Engineer: The starting design is an antibody Fv against a Sel1 repeat family protein from Burkholderiaceae.

Target: MNRTETRVLVKRVAQCRDPQAALSLYEHSIAAGHKRIALLRYMDARDLSVPMTQRHHAYACAVANALSDREMEAVARQALKRSRDRQAPPGNANGP

Starting design: VH: EVQLQESGPSLVKPSQTLSLTCSVTGDSFNNYEDSWIRKFPGNKLEYMGYIEYKGQREYHPSLKSRISITRDTSKNQYYLQLNSVTTEDTATYYCASYDPGVWGAGTTVTVSS VL: DIVLTQSPATLSVTPGDSVSLSCRASQSKKFFVHWYQQKSHESPRLLIKYFSSLLSGIPSRFSGSGSGTDFTLSINSVETEDFGMYFCQQDPYDLATFGGGTKLEIK

Folding the sequences together gives this model.
């Protein structure tokens, strides 16, 4: 997956709550060996009710066990913010 | 959103096989991951096992020799089998999505002569 | 195996009191904890996912916190509808496990 494809999927998750895009991003992160961002993408996918395999859960568990308590708190806060941002209406727009 | 309903016998004799069905409605069955949890008298919960949507299964080590979780995609149903039951298997049995948050109403099973 | 120990086992309070329920994991696995409420004759209801994320429709008087092995569910100003059992559950994965529960009851 190249950077252009990744940016499209990131926008689909953020703007359209696209569960398949969230899964594709997580699978990309697994293949790339990502740590923190993989865990964020796992949490995004779970927040969007993406069905997961045992392998998906095991990778996230391994990453979480390798992070410090401080890093885990930071990931959790960031995941919650991303969840709230996905549910927020578009920003205030003043009409013409 | 899924909706879950357990069904099966309310009374099973010791040494028999307990067989329960989880019927799933609402969302696509192909995306559902089924878990089985039981609540003993005294309010203790035990996660018995699950089957994920590609068919891999994981069972609680204490049950592994006598539990089976299976599915029938044509009927949107998941099945729990627990072999060789004893009175200690008396519990309320729930099916639930693997990702917590959606549980069936539960079915109480008594194991007694 | 991770064991989740909840304390206290029973917590007797008057409506209006604020309370905290404890869940302690036996190992420092950096994992997420969920909280459930179960009232009599009902199935468990998810209140908090990922130790602090409040589900839609759950009153804001509920909050979760914690890190490492120590997690807390707080209820500010308990209401009569809040009495029942509270369970913590670990996530991810090695088969989810549940704590033994805390019974919140009227004093």
């Amino acid at each position: 997956m190249n950077r252009t494809e990744t940016r499209v999927l990131v926008k689909r998750v953020a703007q359209c709550r696209d569960p398949q895009a969230a899964l594709s991003l997580y699978e990309h992160s697994i293949a790339a060996g990502h740590k923190r961002i993989a865990l964020l993408r796992y949490m995004d996918a779970r927040d969007l009710s993406v069905p997961m395999t045992q392998r998906h859960h095991a990778y996230a568990c391994a990453v979480a066990n390798a992070l410090s308590d401080r890093e885990m708190e930071a990931v959790a806060r960031q995941a919650l913010k991303r969840s709230r941002d996905r549910q927020a209406p578009p920003g205030n727009a003043n009409g013409p | 959103e899924v909706q879950l309903q357990e069904s099966g016998p309310s009374l099973v004799k010791p040494s028999q096989t307990l067989s329960l069905t989880c019927s799933v409605t609402g969302d696509s069955f192909n995306n559902y991951e089924d878990s089985w949890i039981r609540k003993f008298p005294g309010n203790k919960l035990e996660y018995m096992g699950y089957i994920e949507y590609k068919g891999q299964r994981e069972y609680h080590p204490s049950l592994k020799s006598r539990i089976s979780i299976t599915r029938d995609t044509s009927k949107n149903q998941y099945y729990l089998q627990l072999n060789s039951v004893t009175t200690e298997d008396t519990a309320t049995y729930y099916c639930a999505s693997y990702d917590p948050g959606v549980w069936g109403a539960g079915t109480t099973v008594t194991v007694s002569s | 195996d991770i064991v989740l120990t909840q304390s206290p086992a029973t917590l007797s309070v008057t409506p209006g009191d604020s309370v905290s329920l404890s869940c302690r994991a036996s190992q420092s696995k950096k994992f997420f904890v969920h909280w459930y409420q179960q009232k009599s004759h009902e199935s468990p209801r998810l209140l908090i996912k990922y130790f602090s994320s409040l589900l839609s429709g759950i009153p804001s008087r509920f909050s979760g916190s914690g890190s490492g092995t120590d997690f807390t569910l707080s209820i500010n100003s308990v209401e009569t509808e809040d009495f029942g059992m509270y369970f913590c559950q670990q996530d991810p994965y090695d088969l989810a496990t549940f704590g033994g529960g805390t019974k919140l009851e009227i004093k």

How does it sit?

Analyst: All structures and binding outcomes here come from computation rather than experiment. Numbering is sequential along each chain; HC and LC mark the binder's heavy and light chains, and unmarked residues are the target's. The HC loops follow P51 through Q54, while LC aromatics cover L39, M43, M72 and A76. HC D99 and LC D91 both form salt bridges with R46.

Engineer: What does the swap HC E33N do?

Analyst: The glutamate rests against M52 and hydrogen-bonds to its backbone. This design outperforms the start in silico and becomes the baseline. Asparagine keeps that bond and leans on P51, suggesting that a shorter, neutral side chain suits this loop.

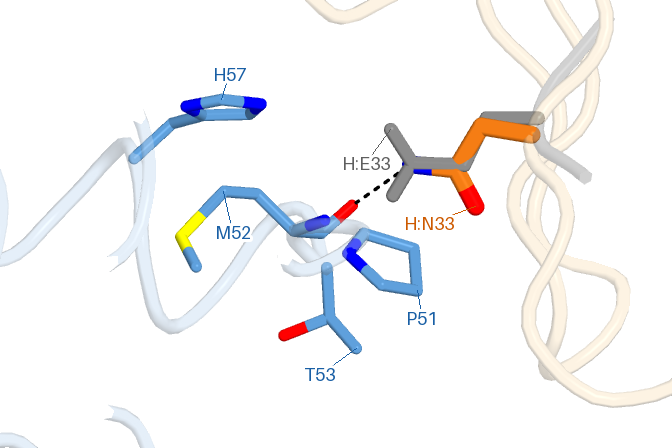
HC E33N beside P51, M52, T53 and H57, with the old side chain gray, the new one orange and target residues blue. Throughout, dashed lines are the polar contacts of just the one model drawn; the text counts only contacts that most of the models share.

Engineer: And HC N31S + HC E52D + HC D99W + LC V33L?

Analyst: HC N31 touches P51, HC E52 meets T53 and the Q54 backbone, and HC D99 pairs with R46; LC V33 has no steady partner. The combination is predicted to be harmful. Tryptophan reaches R46 and H57 but cannot form the salt bridge, and both shortened residues only graze the target. Any of these losses could matter.

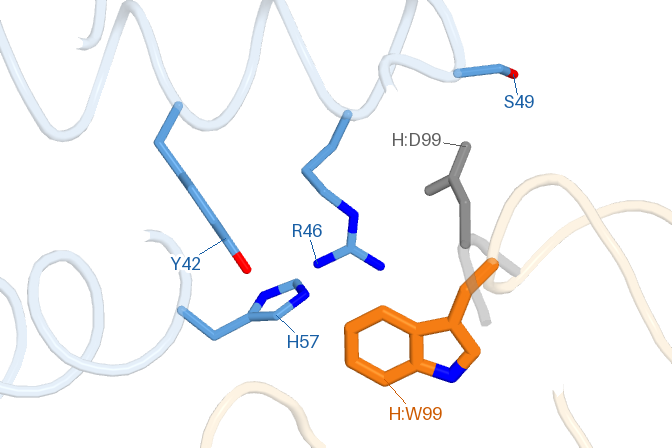
HC D99W with Y42, R46, S49 and H57.

Engineer: How about HC Y53F + LC K30I + LC F32Y?

Analyst: HC Y53 lies against P51 and T53, LC K30 pairs with D69, and LC F32 covers L39, M43 and M72. The design underperforms in silico, with no reliable placement. Losing the charge pair or pushing a hydroxyl into a hydrophobic patch might be responsible.

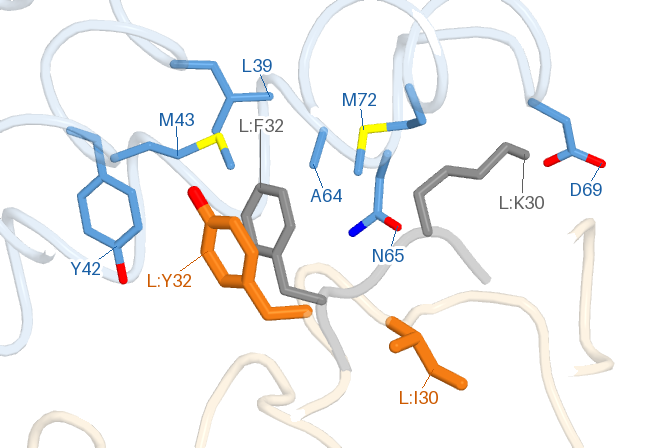
LC K30I + LC F32Y overlaid on the baseline pose, near L39, M43, D69 and M72.

Engineer: What happens with HC Y50D + HC Y53F + LC F32R + LC F51R?

Analyst: HC Y50 brushes Q54, HC Y53 meets P51 and T53, and the LC phenylalanines cover L39, M43, M72 and A76. These swaps are predicted to destabilize the complex severely. No clear pose emerges, though two arginines seem a poor match for that nonpolar surface.

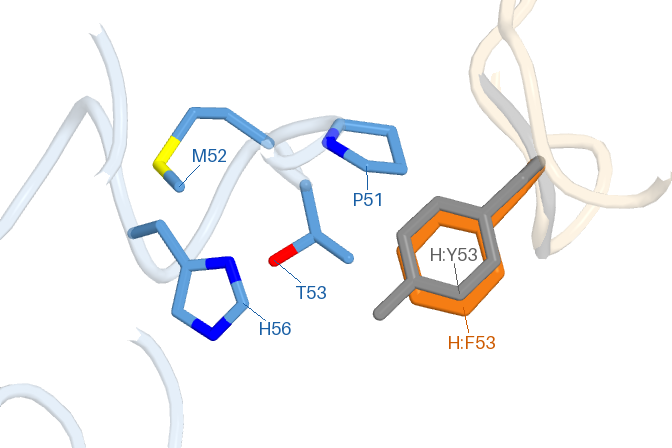
HC Y53F overlaid on the baseline pose, beside P51, M52, T53 and H56.

Engineer: And HC N31M + HC N33M + LC K30Y + LC F51Q?

Analyst: Both asparagines touch P51, and HC N33 also bonds to the M52 backbone. LC K30 pairs with D69, and LC F51 covers A76. This design is predicted to bind far more weakly, and its pose is uncertain. Lost polar pairings may contribute, but no swap can be singled out.

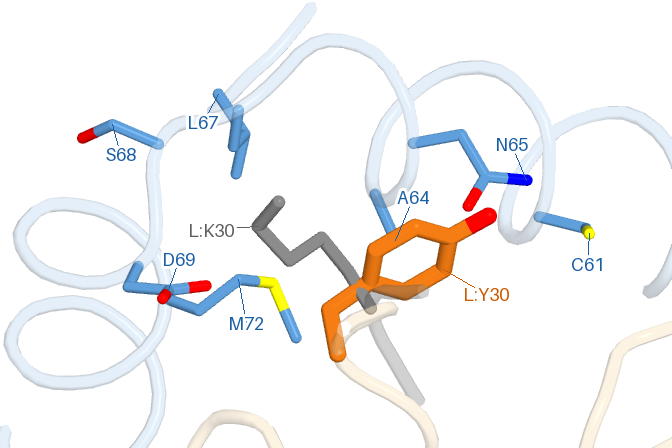
LC K30Y overlaid on the baseline pose, near A64, N65, D69 and M72.

Engineer: What about HC Q56T + LC F32V + LC Y50W + LC S52L?

Analyst: HC Q56 touches Q54, LC F32 covers its hydrophobic patch, LC Y50 meets M43 and R46, and LC S52 has no steady partner. The set underperforms in silico. Tryptophan adds Y42 and leucine reaches L80, but threonine and valine lose contact, and LC S67 loses its hydrogen bond to E73. The losses apparently outweigh the gains.

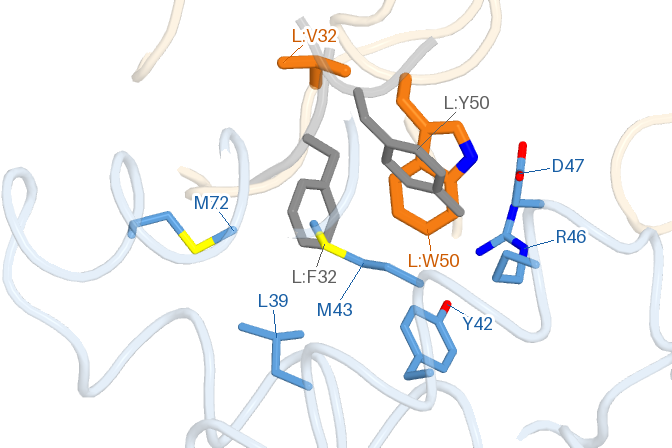
LC Y50W + LC F32V among L39, Y42, M43, R46 and M72.

Engineer: What does HC N33Y do alone?

Analyst: The asparagine touches P51 and bonds to the M52 backbone. Tyrosine is predicted to be very harmful, leaving no dependable pose. Since glutamate and asparagine both fit, the rigid ring may be too bulky here.

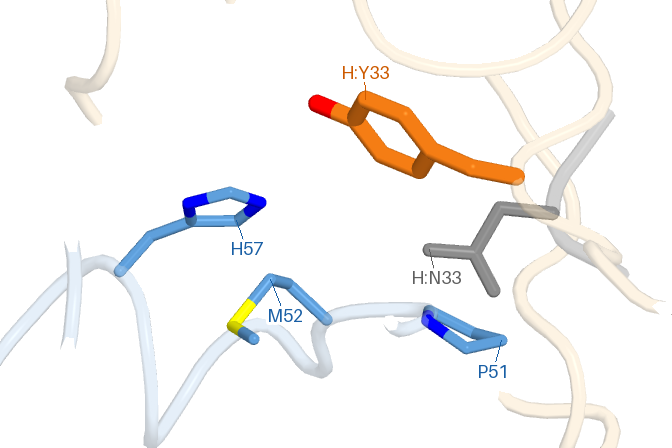
HC N33Y beside P51, M52 and H57.

Engineer: And HC D99G?

Analyst: That aspartate pairs with R46. Glycine is predicted to destabilize the complex greatly, and the binder finds no settled position. It removes the charge and may also loosen the loop.

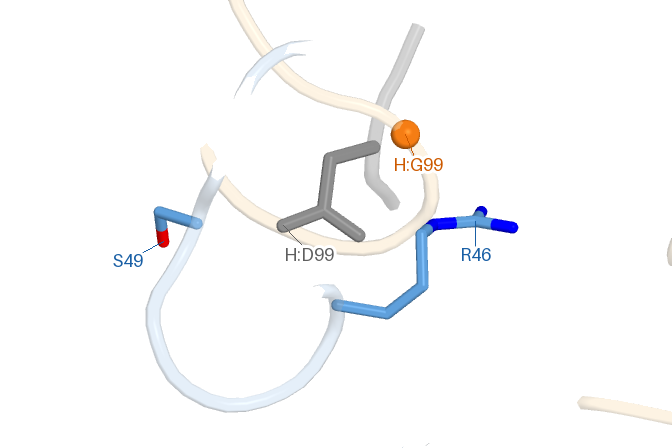
HC D99G near R46 and S49.

Engineer: How does HC Q56N fare?

Analyst: The glutamine rests on Q54. Shortening it is predicted to be harmless but no help, so the baseline stands. Asparagine loses that contact while LC P92 picks up C61, suggesting this particular touch on Q54 is dispensable.

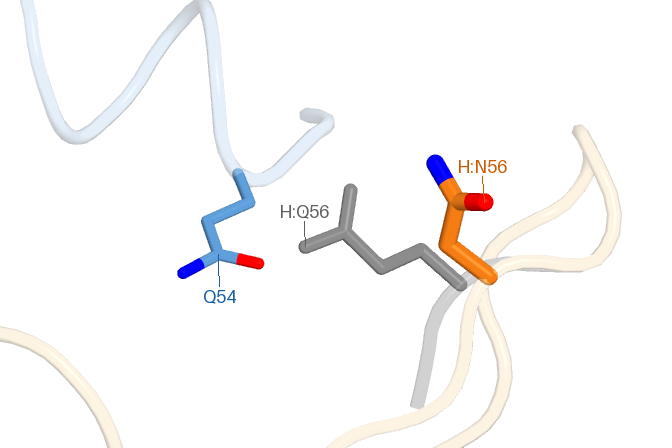
HC Q56N beside Q54.

Engineer: What about HC Y32T + HC Q56L + LC S53V + LC D91M?

Analyst: HC Y32 grazes P51, HC Q56 meets Q54, LC S53 brushes L80, and LC D91 pairs with R46. The design underperforms badly in silico, without a trustworthy pose. Removing an acid from beside R46 is a plausible cause, though it is not isolated.

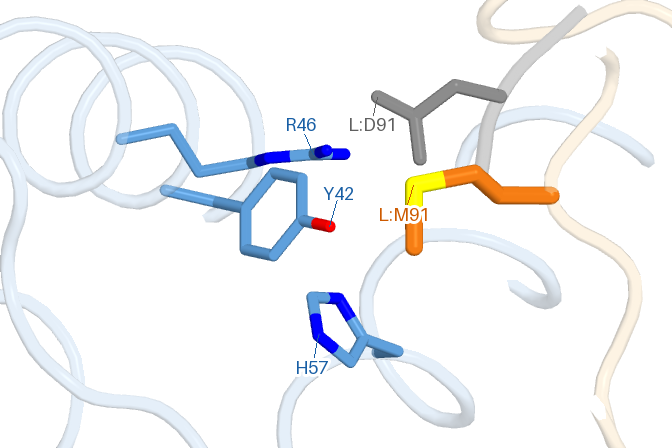
LC D91M with Y42, R46 and H57.

Engineer: And HC Y98N + LC V33L + LC P92M?

Analyst: In the baseline, HC Y98 lies on H57, LC P92 touches Y42, and LC V33 has no steady contact. This design is predicted to bind more tightly and becomes the baseline. Asparagine bonds to the S49 backbone and touches P51, methionine spans Y42, A60 and C61, and leucine stays off the target. The new bond and broader packing may offset the losses, which include the salt bridge from HC D99 to R46.

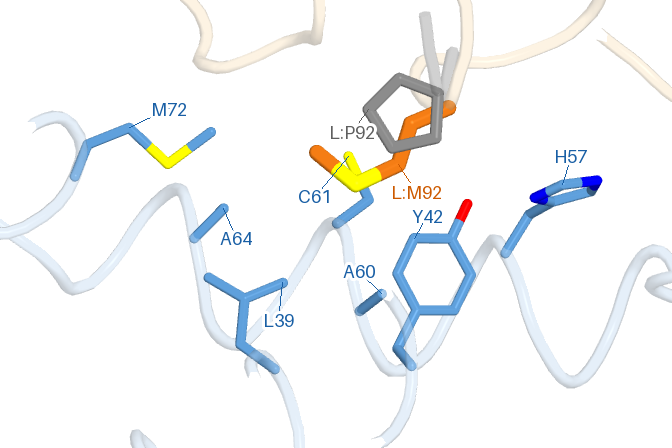
LC P92M among Y42, H57, A60 and C61.

Engineer: What comes of HC K54S + HC E58Y + HC P100V + LC L95P?

Analyst: HC E58 touches Q54 and HC P100 skims R46; the other two lack steady partners. Together the swaps are predicted to be helpful, and all join the baseline. Valine only brushes S49, and the rest make no lasting contact. The benefit may be indirect, through loop shape, since LC Y93 now hydrogen-bonds to N65 and LC D94 to Q54.

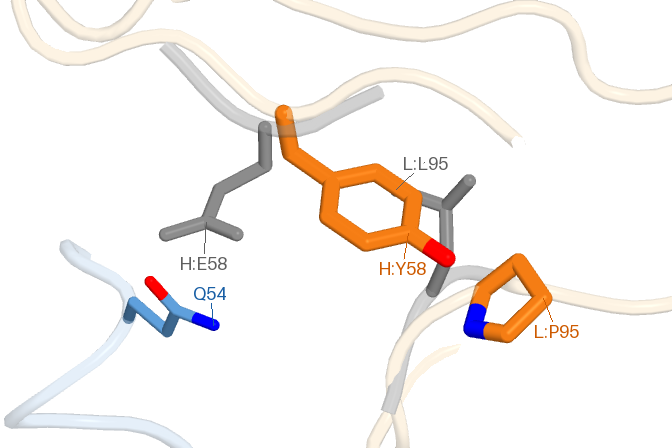
HC E58Y + LC L95P near Q54.

Engineer: How about HC D99L?

Analyst: By now the aspartate lies against V50 and P51 and bonds to the M52 backbone. Much weaker binding is predicted with leucine, which holds no steady contact. Its side chain cannot hydrogen-bond, so this position seems to favor a small polar group even without the R46 pairing.

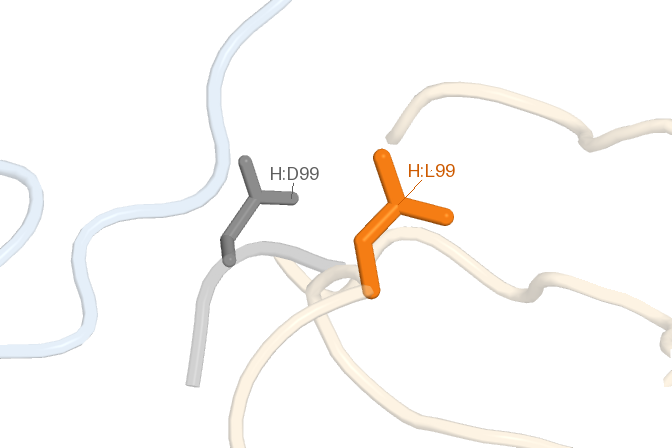
HC D99L, with the baseline binder overlaid on the new pose and no target residue close enough to draw.

Engineer: And HC E52S?

Analyst: The glutamate touches T53 and bonds to the Q54 backbone. Serine is predicted to stabilize the complex and enters the baseline. The pose shifts: serine sits on P51, HC N31 bonds to S49, and HC N33 trades the M52 backbone for that of S49. A small, neutral residue may permit this seating; the earlier aspartate kept the charge, though it came with other swaps.

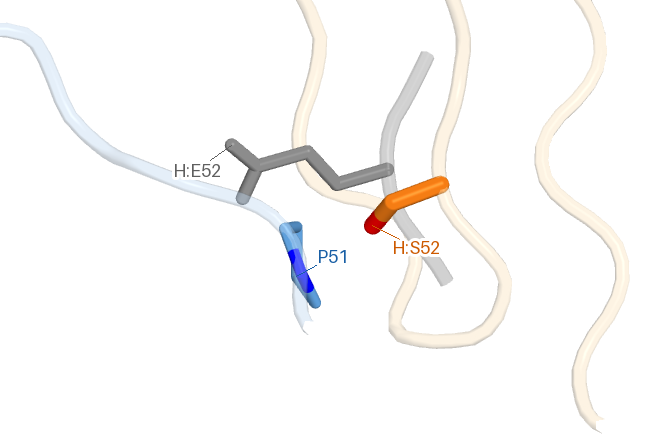
HC E52S beside P51, with the previous binder overlaid on the new pose.

Engineer: What does HC Y32D do?

Analyst: The tyrosine has no steady target contact. The swap is predicted to be harmful, so the baseline stays. Aspartate grazes S49 and HC Y53 gains P19, which does not explain the decline.

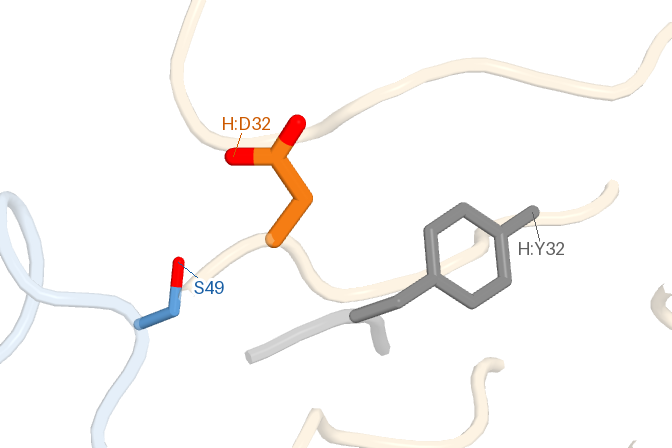
HC Y32D near S49.

Engineer: Which design comes out best overall?

Analyst: The one carrying HC E33N + HC E52S + HC K54S + HC E58Y + HC Y98N + HC P100V + LC V33L + LC P92M + LC L95P. It far outperforms the start in silico, with a confidently predicted interface.

Final design: VH: EVQLQESGPSLVKPSQTLSLTCSVTGDSFNNYNDSWIRKFPGNKLEYMGYISYSGQRYYHPSLKSRISITRDTSKNQYYLQLNSVTTEDTATYYCASNDVGVWGAGTTVTVSS VL: DIVLTQSPATLSVTPGDSVSLSCRASQSKKFFLHWYQQKSHESPRLLIKYFSSLLSGIPSRFSGSGSGTDFTLSINSVETEDFGMYFCQQDMYDPATFGGGTKLEIK

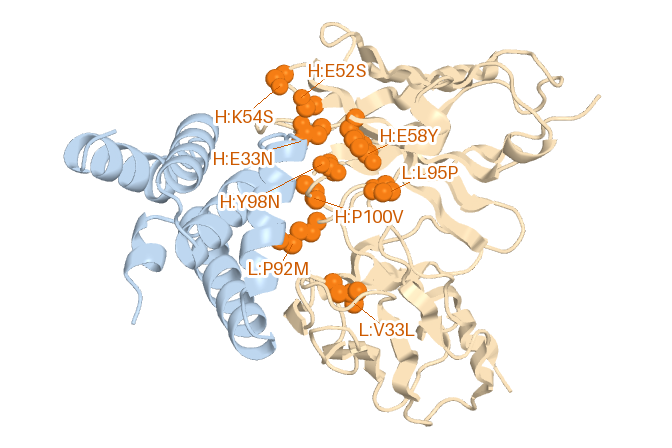
The whole final complex, target pale blue and binder pale orange, with side chains that differ from the start as orange spheres.

Engineer: So what does this target want from a binder?

Analyst: The predictions favor hydrophobic cover on its helices: aromatics at LC F32, LC Y50 and LC F51 over L39, M43, M72, A76 and L80, and flexible LC M92 against Y42, A60 and C61. Around these sit complementary charges, LC K30 with D69 and LC D91 with R46, and a hydrogen bond from LC Y93 to N65. That picture rests on modelled contacts and combined swaps.

Single swaps favor compact polar residues facing the loop from S49 to T53: HC N33 for backbone bonding, HC S52 beside P51, and HC D99, although its partners vary and it is not among the final contacts. The predictions argue against a bulky ring at HC 33, glycine or leucine at HC 99, and aspartate at HC 32. Less directly, they discourage removing the LC salt bridges or putting charge on the hydrophobic patch.